A lone proline, its rigid ring set in a loop beside a leucine, is the most distinctive residue of this site on a bacterial BrnT family toxin. Around it lie short helical stretches and the strands of a sheet. The binder is an 88-residue miniprotein.

Target sequence: MRFEWDPEKAKKNLKKHGVSFEEAVTVFYDPLSATFDDPDHSVGEYRYITIGLSSRDRLLVVAHAERGESLRIINARTATAHERKKHEG

Starting binder sequence: MEVLVGYRFRDEKGRTYNRYALARRLPDGVYRALLVSIVRRGERYYLMPKLVSGASPEKRRRLEEAIARALRRRLGAEAVRRVELEAR

The predicted pose of the binder on its target:
């Protein structure tokens, strides 16, 4: 599995949400993570949202797309209280 | 033969999760399980495998036990000796 992203988007995401894309990658190694389709953003490519714990023990919401054998990270943020409650069930 | 099974996992902080595994039968009642998410893509559902290389040996063992319990409820206790997680 290879991960890729736009460096400028990663920089903006860190400023806006306090989450680096390097941390977001670690969510995909959480065996308890969950992935959902994101049909409202699936234009020209399939987009998904993965929710899981990062290596820093934070619950993150990571938007991503499939690019062949790689995964493109689009944005990442901490989960809301409402999202955390839904993830645990 | 592959079996899609729902299992419940309780982590070290007491939080519960309902998740899915795709289990393939091996000889002698052993099952190899791939952790998956069920994702809709258009009008079809797909199983998206998870990476598990970050799981500690203890968490891996507890996941295998949880999946084994779920498989036994579905298939009968004598049909399932143990579960082994498949690495991705």
């Amino acid at each position: 599995m290879r991960f890729e992203w736009d460096p400028e988007k990663a920089k903006k995401n860190l400023k806006k949400h306090g989450v680096s894309f390097e941390e977001a990658v670690t969510v995909f190694y959480d065996p308890l993570s969950a992935t959902f389709d994101d049909p409202d953003h699936s234009v020209g490519e399939y987009r998904y949202i993965t929710i899981g714990l990062s290596s820093r023990d934070r619950l993150l919401v990571v938007a991503h797309a499939e690019r062949g054998e790689s995964l493109r990270i689009i944005n990442a943020r901490t989960a809301t209280a409402h999202e955390r409650k839904k993830h645990e069930g | 033969m592959e079996v899609l099974v729902g299992y419940r996992f309780r982590d070290e902080k007491g939080r519960t999760y309902n998740r899915y595994a795709l289990a393939r039968r091996l000889p002698d009642g052993v099952y190899r399980a791939l952790l998956v998410s069920i994702v809709r893509r258009g009008e079809r559902y797909y199983l998206m495998p998870k990476l598990v290389s970050g799981a500690s040996p203890e968490k891996r063992r507890r996941l295998e036990e949880a999946i084994a319990r779920a498989l036994r409820r579905r298939l009968g206790a004598e049909a399932v000796r143990r579960v082994e997680l498949e690495a991705r």

All structures and effects on binding described here come from computer prediction, not from laboratory measurement. Each mutant is made from, and compared with, the best design so far, called the parent sequence. Mutations are always in the binder.

The binder's Leu51 sits in a loop, against the target's Met1, Phe28 and Tyr29. Would swapping the parent sequence for the Leu51 to Asp mutant improve our design?

Prediction: No, a large setback. The model cannot place this mutant on the target with confidence. Putting a charge against nonpolar side chains is probably more than this particular parent can absorb.

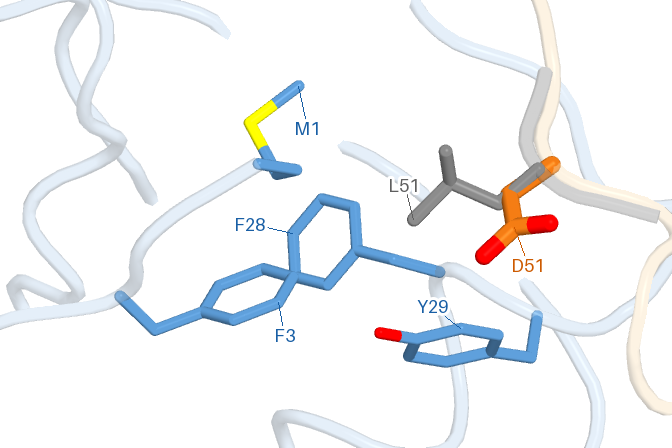
Leu51 to Asp, overlaid on the parent's pose near the target's Met1, Phe28 and Tyr29, with the old side chain gray, the new one orange and target residues blue. The close-ups each come from a single predicted structure, whose polar contacts are dashed; some don't hold up in repeat predictions, and the text doesn't count them.

Arg19, on the binder's second strand, hydrogen bonds to the backbone of the target's Leu32 and to both backbone and side chain of its His87. Weaker or stronger in the model: the binder with Arg19 to Asn?

Prediction: Weaker. Asn19 only grazes Leu32 and Ser33, although the binder's Val39 gains contact with the target's Phe36. Asparagine is polar, but seems too short to bridge Leu32 and His87.

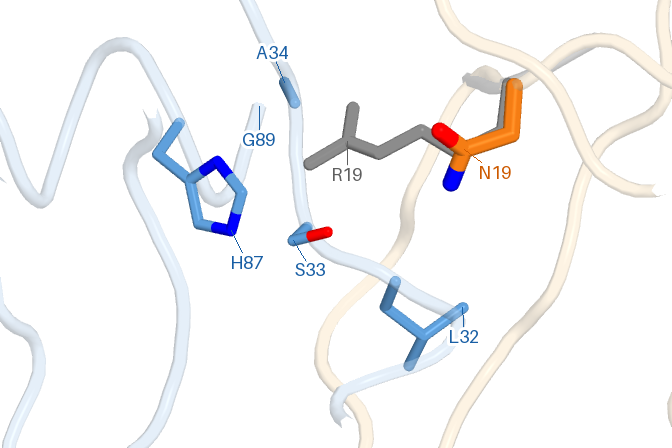
Arg19 to Asn, with the target's Leu32, Ser33 and His87.

Phe9, on the binder's first strand, rests on the target's Leu32. Arg41, on the third, lies against the target's Tyr46 and hydrogen bonds to its Tyr48. Could Phe9 to Trp together with Arg41 to Lys weaken the predicted interaction?

Prediction: Yes, it likely weakens it greatly. No reliable bound arrangement emerges. Tryptophan may be too bulky, or lysine a poor substitute for arginine's flat, hydrogen-bonding tip, but the two effects cannot be separated.

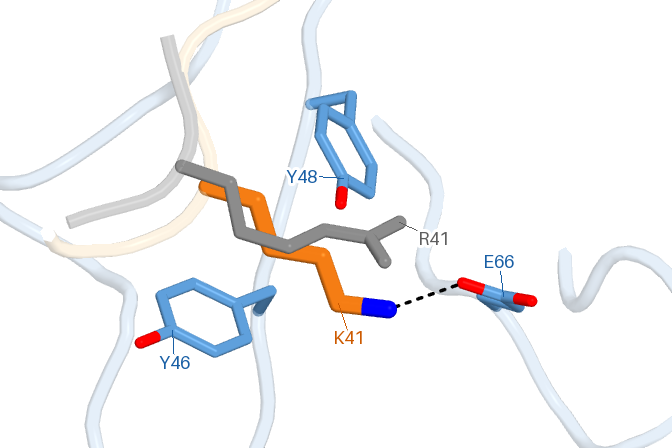
Arg41 to Lys, with the target's Tyr46, Tyr48 and Glu66.

Would changing only Arg41 to Phe, beside those same target tyrosines, improve on the parent sequence?

Prediction: No, a setback. Phe41 touches the target's Asp37, Ser42, Tyr46 and Tyr48, but cannot keep the hydrogen bond to Tyr48. The binder's Arg15 also comes near the target's like-charged Arg84. The wider contact apparently fails to make up for these changes.

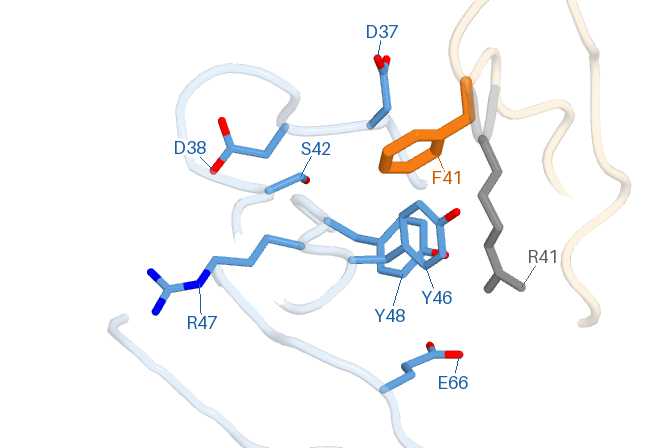
Arg41 to Phe, with the target's Asp37, Ser42, Tyr46 and Tyr48.

Gly54, in a binder loop, just brushes the target's Tyr29. Weaker or stronger in the model: the binder with Gly54 to Arg?

Prediction: Stronger. Arg54 lies against Tyr29, while the binder's Arg40 and Val52 gain contact with the target's Asp37 and Pro31, respectively. A long side chain can probably cover aromatic surface that glycine leaves bare. This mutant becomes the parent sequence.

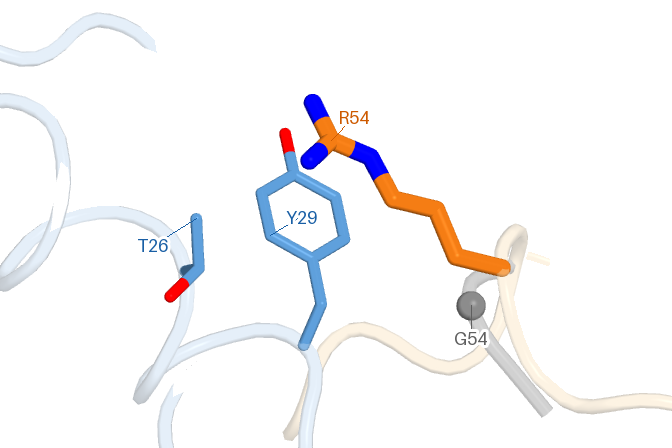
Gly54 to Arg, with the target's Thr26 and Tyr29.

Next along that loop, Ala55 makes only glancing contact with the target's Pro31. Could Ala55 to Trp weaken the predicted interaction?

Prediction: Yes, it likely weakens it. Trp55 does settle against Pro31, and the binder's Arg54 gains a hydrogen bond to the backbone of the target's Leu53, but Arg40 loses the target's Asp37. These contacts do not clearly explain the decline.

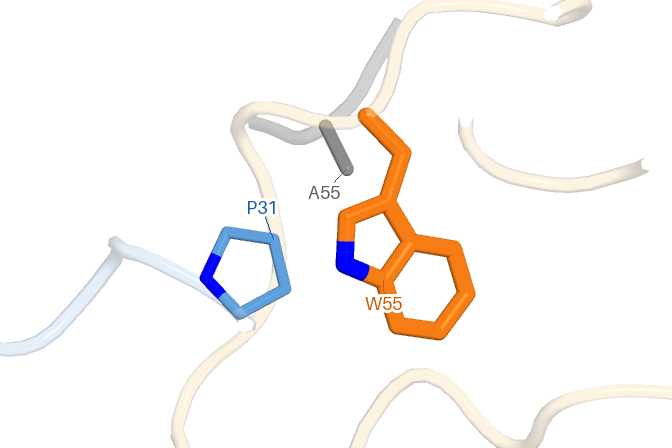
Ala55 to Trp, with the target's Pro31.

Tyr17, on the binder's second strand, leans on the target's Leu32. Would the Tyr17 to Leu mutant be a better design than its parent?

Prediction: No, a setback. Leu17 keeps Leu32 and adds the target's Glu88, which also forms a salt bridge with the binder's Arg15. Farther off, the binder's Lys59 gains the target's Pro31, but Val52 loses it and Leu51 loses Met1. The broad ring may seat the binder better than leucine does.

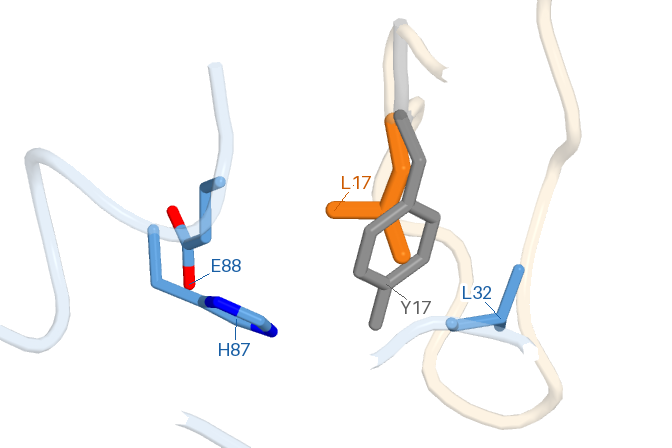
Tyr17 to Leu, with the target's Leu32, His87 and Glu88.

The binder's Leu51 still meets the target's Met1, Phe28 and Tyr29, while Lys59, in the binder's helix, scarcely reaches Pro31. Weaker or stronger in the model: the binder with both Leu51 to Asp and Lys59 to Leu?

Prediction: Stronger. Asp51 keeps Met1 and Tyr29 but gives up Phe28, and Leu59 rests on Pro31, a natural nonpolar pairing. The aspartate that fared so badly before now has both Arg54 and Leu59 for company, so its effect appears to depend on context. Neither mutation can be credited alone, and both join the parent sequence.

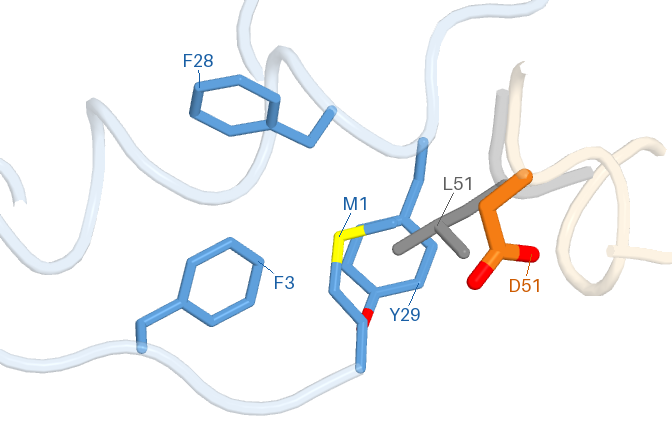
Leu51 to Asp, with the target's Met1, Phe28 and Tyr29.

Glu12, in a binder loop, has no lasting contact with the target. Could Glu12 to Ala weaken the predicted interaction?

Prediction: Unlikely; it should stay similar. Ala12 also stays clear of the target, which probably explains the indifference. The binder's Asp51 loses the target's Met1 at no evident cost. The parent is kept.

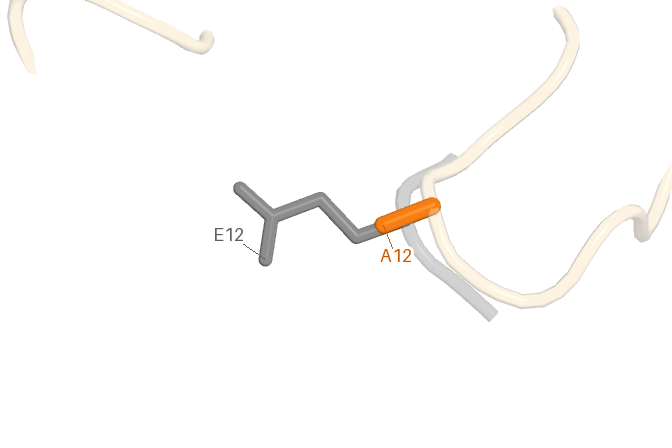
Glu12 to Ala, with no target residue near enough to draw.

Ser37, on the binder's third strand, touches the target's Thr35 and hydrogen bonds to its backbone. Met48, on the fourth, contacts the target's Thr35 and Tyr48. Would combining Ser37 to Ala with Met48 to Ala improve our design?

Prediction: No, a large setback. Ala37 hardly reaches Thr35, and Ala48 makes no lasting contact. The binder's Lys50 shifts its hydrogen bonds from the backbone of the target's Pro31 and Ser33 to the side chains of Ser33 and Thr35. Losing both a hydroxyl and nonpolar bulk around Thr35 is the likely cause, though each mutation's share is unknown.

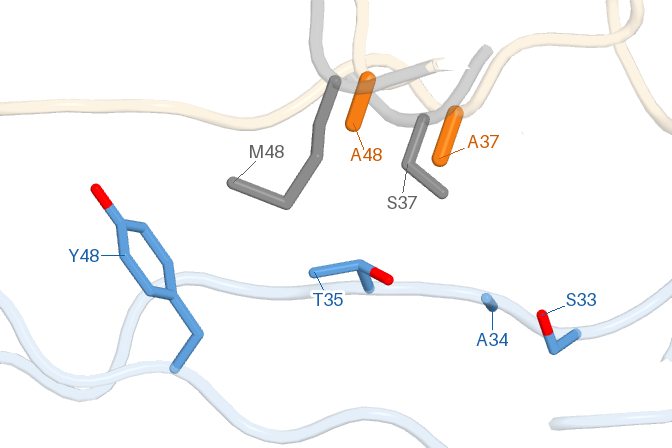
Ser37 to Ala and Met48 to Ala, with the target's Ser33, Thr35 and Tyr48.

Weaker or stronger in the model: the binder with only Met48 to Phe, replacing the side chain that meets the target's Thr35 and Tyr48?

Prediction: Stronger. Phe48 keeps Thr35 and trades the target's Tyr48 for His64 and Leu71. Among other shifts, the binder's Tyr46 gains a hydrogen bond to the target's Glu66, and Arg19 settles against Leu32. A rigid ring seems to fill this part of the sheet better than flexible methionine. The mutation is carried forward.

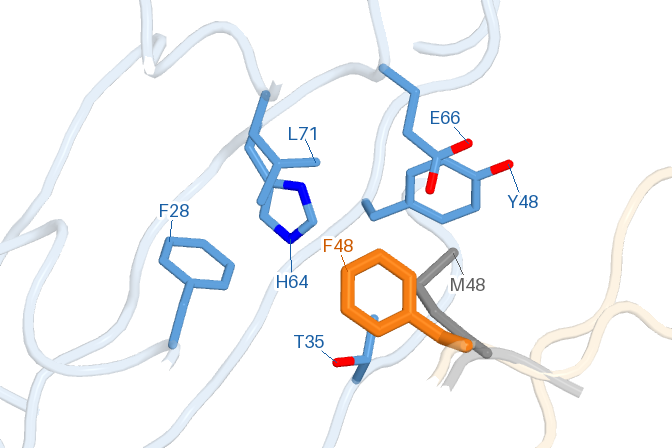
Met48 to Phe, with the target's Thr35, Tyr48, His64 and Leu71.

Arg88, the binder's last residue, lies against the target's Met1. Could Arg88 to Lys weaken the predicted interaction?

Prediction: Unlikely; it should stay similar. Lys88 keeps the Met1 contact, as one might expect of another long side chain. A salt bridge between the binder's Lys13 and the target's Asp57 appears without clear benefit, and the parent stays.

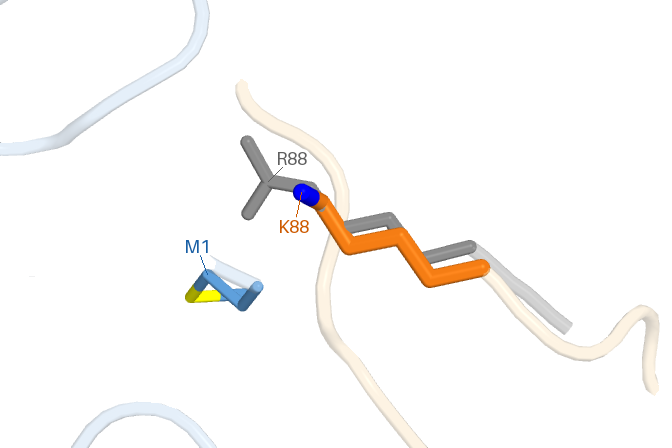
Arg88 to Lys, with the target's Met1.

Would changing the binder's Phe9 to Tyr, where it rests on the target's Leu32, improve on the parent sequence?

Prediction: No, it is a lateral change. Tyr9 holds the same contact, and the binder's Phe48 picks up the target's Phe28. The added hydroxyl finds no partner on the target and seems to matter little.

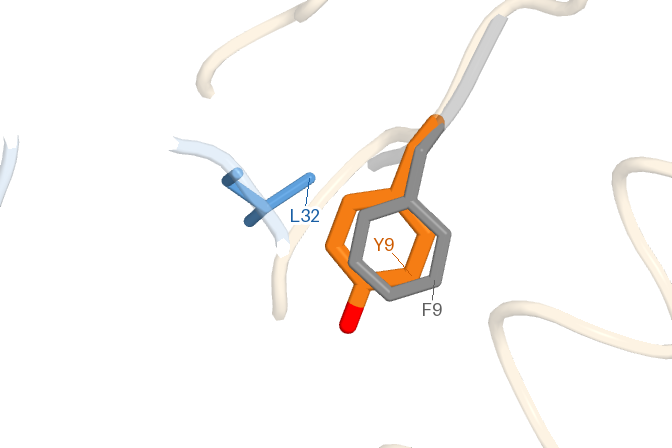
Phe9 to Tyr, with the target's Leu32.

Glu84, on the binder's fifth strand, makes no consistent contact with the target. Weaker or stronger in the model: the binder with Glu84 to Val?

Prediction: Neither. Valine generally suits strands, but Val84 is also away from the interface, so it presumably has little to influence.

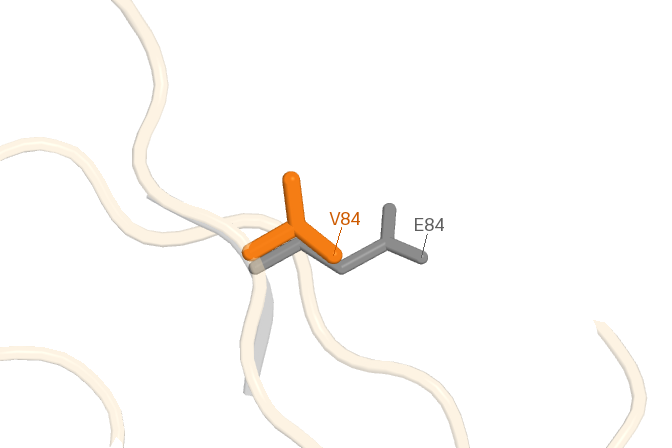
Glu84 to Val, with no target residue within drawing range.

Could changing the binder's terminal Arg88 to Phe, next to the target's Met1, weaken the predicted interaction?

Prediction: Unlikely; it should stay similar. Phe88 touches Met1, while the binder's Asp51 lets go of it. Since arginine, lysine and phenylalanine all serve, this contact appears not to need a charge.

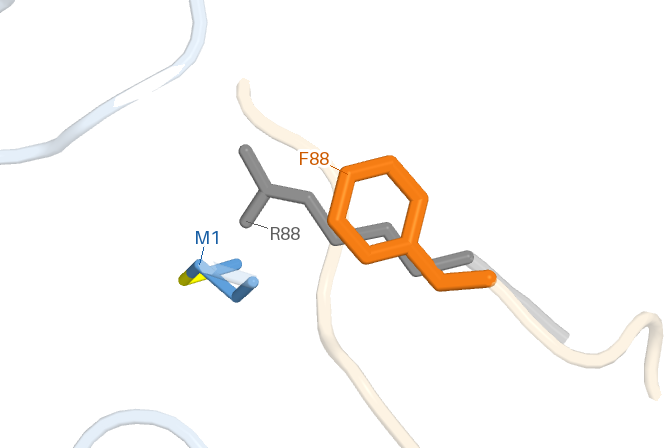
Arg88 to Phe, with the target's Met1.

The binder's Arg19 now lies against the target's Leu32, besides hydrogen bonding to that residue's backbone and to His87. Would the Arg19 to Ala mutant improve our design?

Prediction: No, a large setback. Ala19 has no steady hold on the target. The binder's Tyr17 gains His87, but Lys50 loses hydrogen bonds to the target's Ser33 and Thr35, and Asp51 loses Met1. Removing the arginine seems to loosen the interface well beyond its own position.

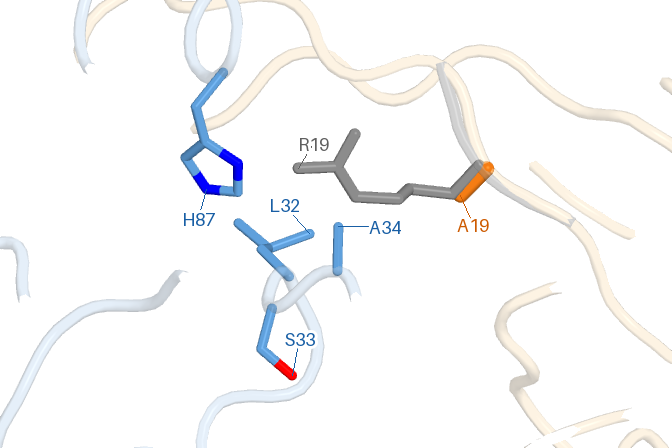
Arg19 to Ala, with the target's Leu32, Ser33 and His87.

Arg15, on the binder's second strand, lies alongside the target's Glu88. Weaker or stronger in the model: the binder with Arg15 to Gly?

Prediction: Neither. Gly15 only skims Glu88, and the binder's Arg19 loses some contact with Leu32. However, the binder's Tyr17 and Asn18 gain the target's Glu88 and Gly89, respectively, which may compensate. The parent is unchanged.

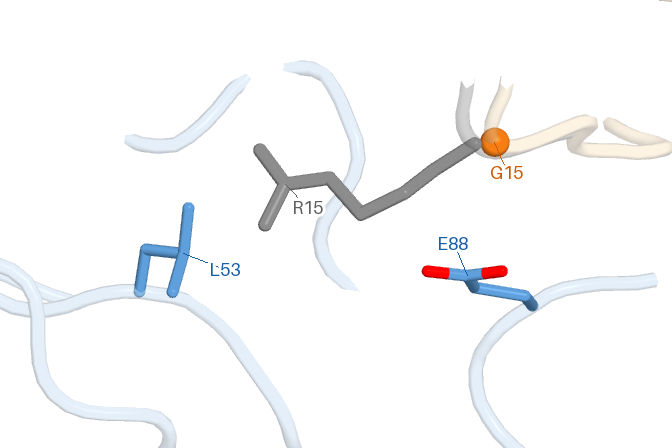
Arg15 to Gly, with the target's Leu53 and Glu88.

Could changing the binder's Arg19 to Tyr, where it links the target's Leu32 and His87, weaken the predicted interaction?

Prediction: Yes, it likely weakens it greatly. Tyr19 keeps a hydrogen bond to the Leu32 backbone and touches Leu32 and Ala34, but lacks the bonds to His87. The binder's Lys50 and Asp51 suffer the same losses as with alanine, though Lys50 regains the target's Pro31 backbone. Every substitute here drops the His87 bonds, suggesting that arginine's reach and multiple donors matter more than bulk.

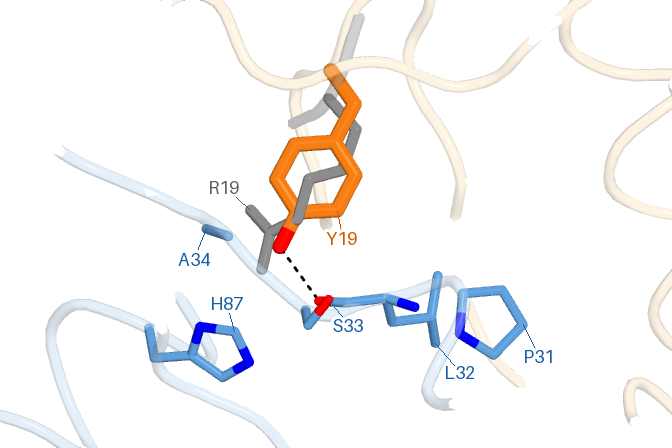
Arg19 to Tyr, with the target's Leu32, Ala34 and His87.

The best design overall carries Met48 to Phe, Leu51 to Asp, Gly54 to Arg and Lys59 to Leu. It is predicted to be far better than the start, with a confidently modelled interface.

Final binder sequence: MEVLVGYRFRDEKGRTYNRYALARRLPDGVYRALLVSIVRRGERYYLFPKDVSRASPELRRRLEEAIARALRRRLGAEAVRRVELEAR

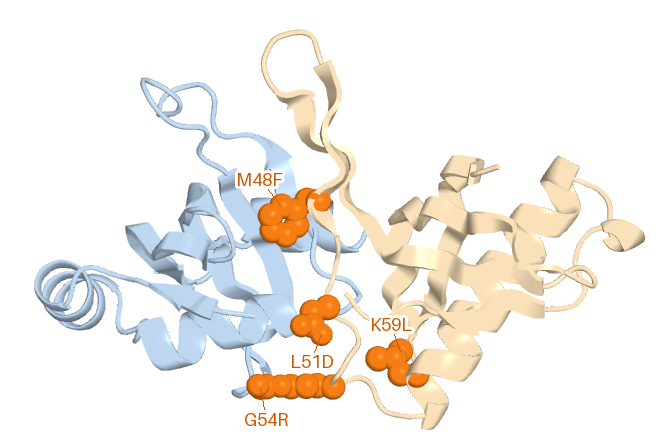
The final complex, with the target pale blue, the binder pale orange and side chains that differ from the start as orange spheres.

What does this target want from a binder? The predictions most clearly favor arginine at binder position 19, tying the target's Leu32 backbone to His87. Around Leu32, they favor tyrosine over leucine at binder position 17 and accept phenylalanine or tyrosine at 9. On the target's sheet, they favor a phenylalanine at binder position 48, against Thr35, His64 and Leu71, and an arginine at 41 that hydrogen bonds to the target's Tyr48. The binder's Ser37 and Lys50 add hydrogen bonds around Thr35, though neither is tested alone.

At the target's Tyr29, the predictions favor a long side chain such as the binder's Arg54. The target's Pro31 is covered by the binder's nonpolar Leu35, Val52, Leu59 and Leu63, with Leu59 supported only as a pair with Asp51. Binder positions 12, 15, 84 and 88 tolerate the changes tried.

The predictions argue against asparagine, alanine or tyrosine at binder position 19, phenylalanine at 41, tryptophan at 55, Trp9 paired with Lys41, and alanines at both 37 and 48. They also disfavor Asp51 on its own in the starting sequence, and support it only in the company of Arg54 and Leu59.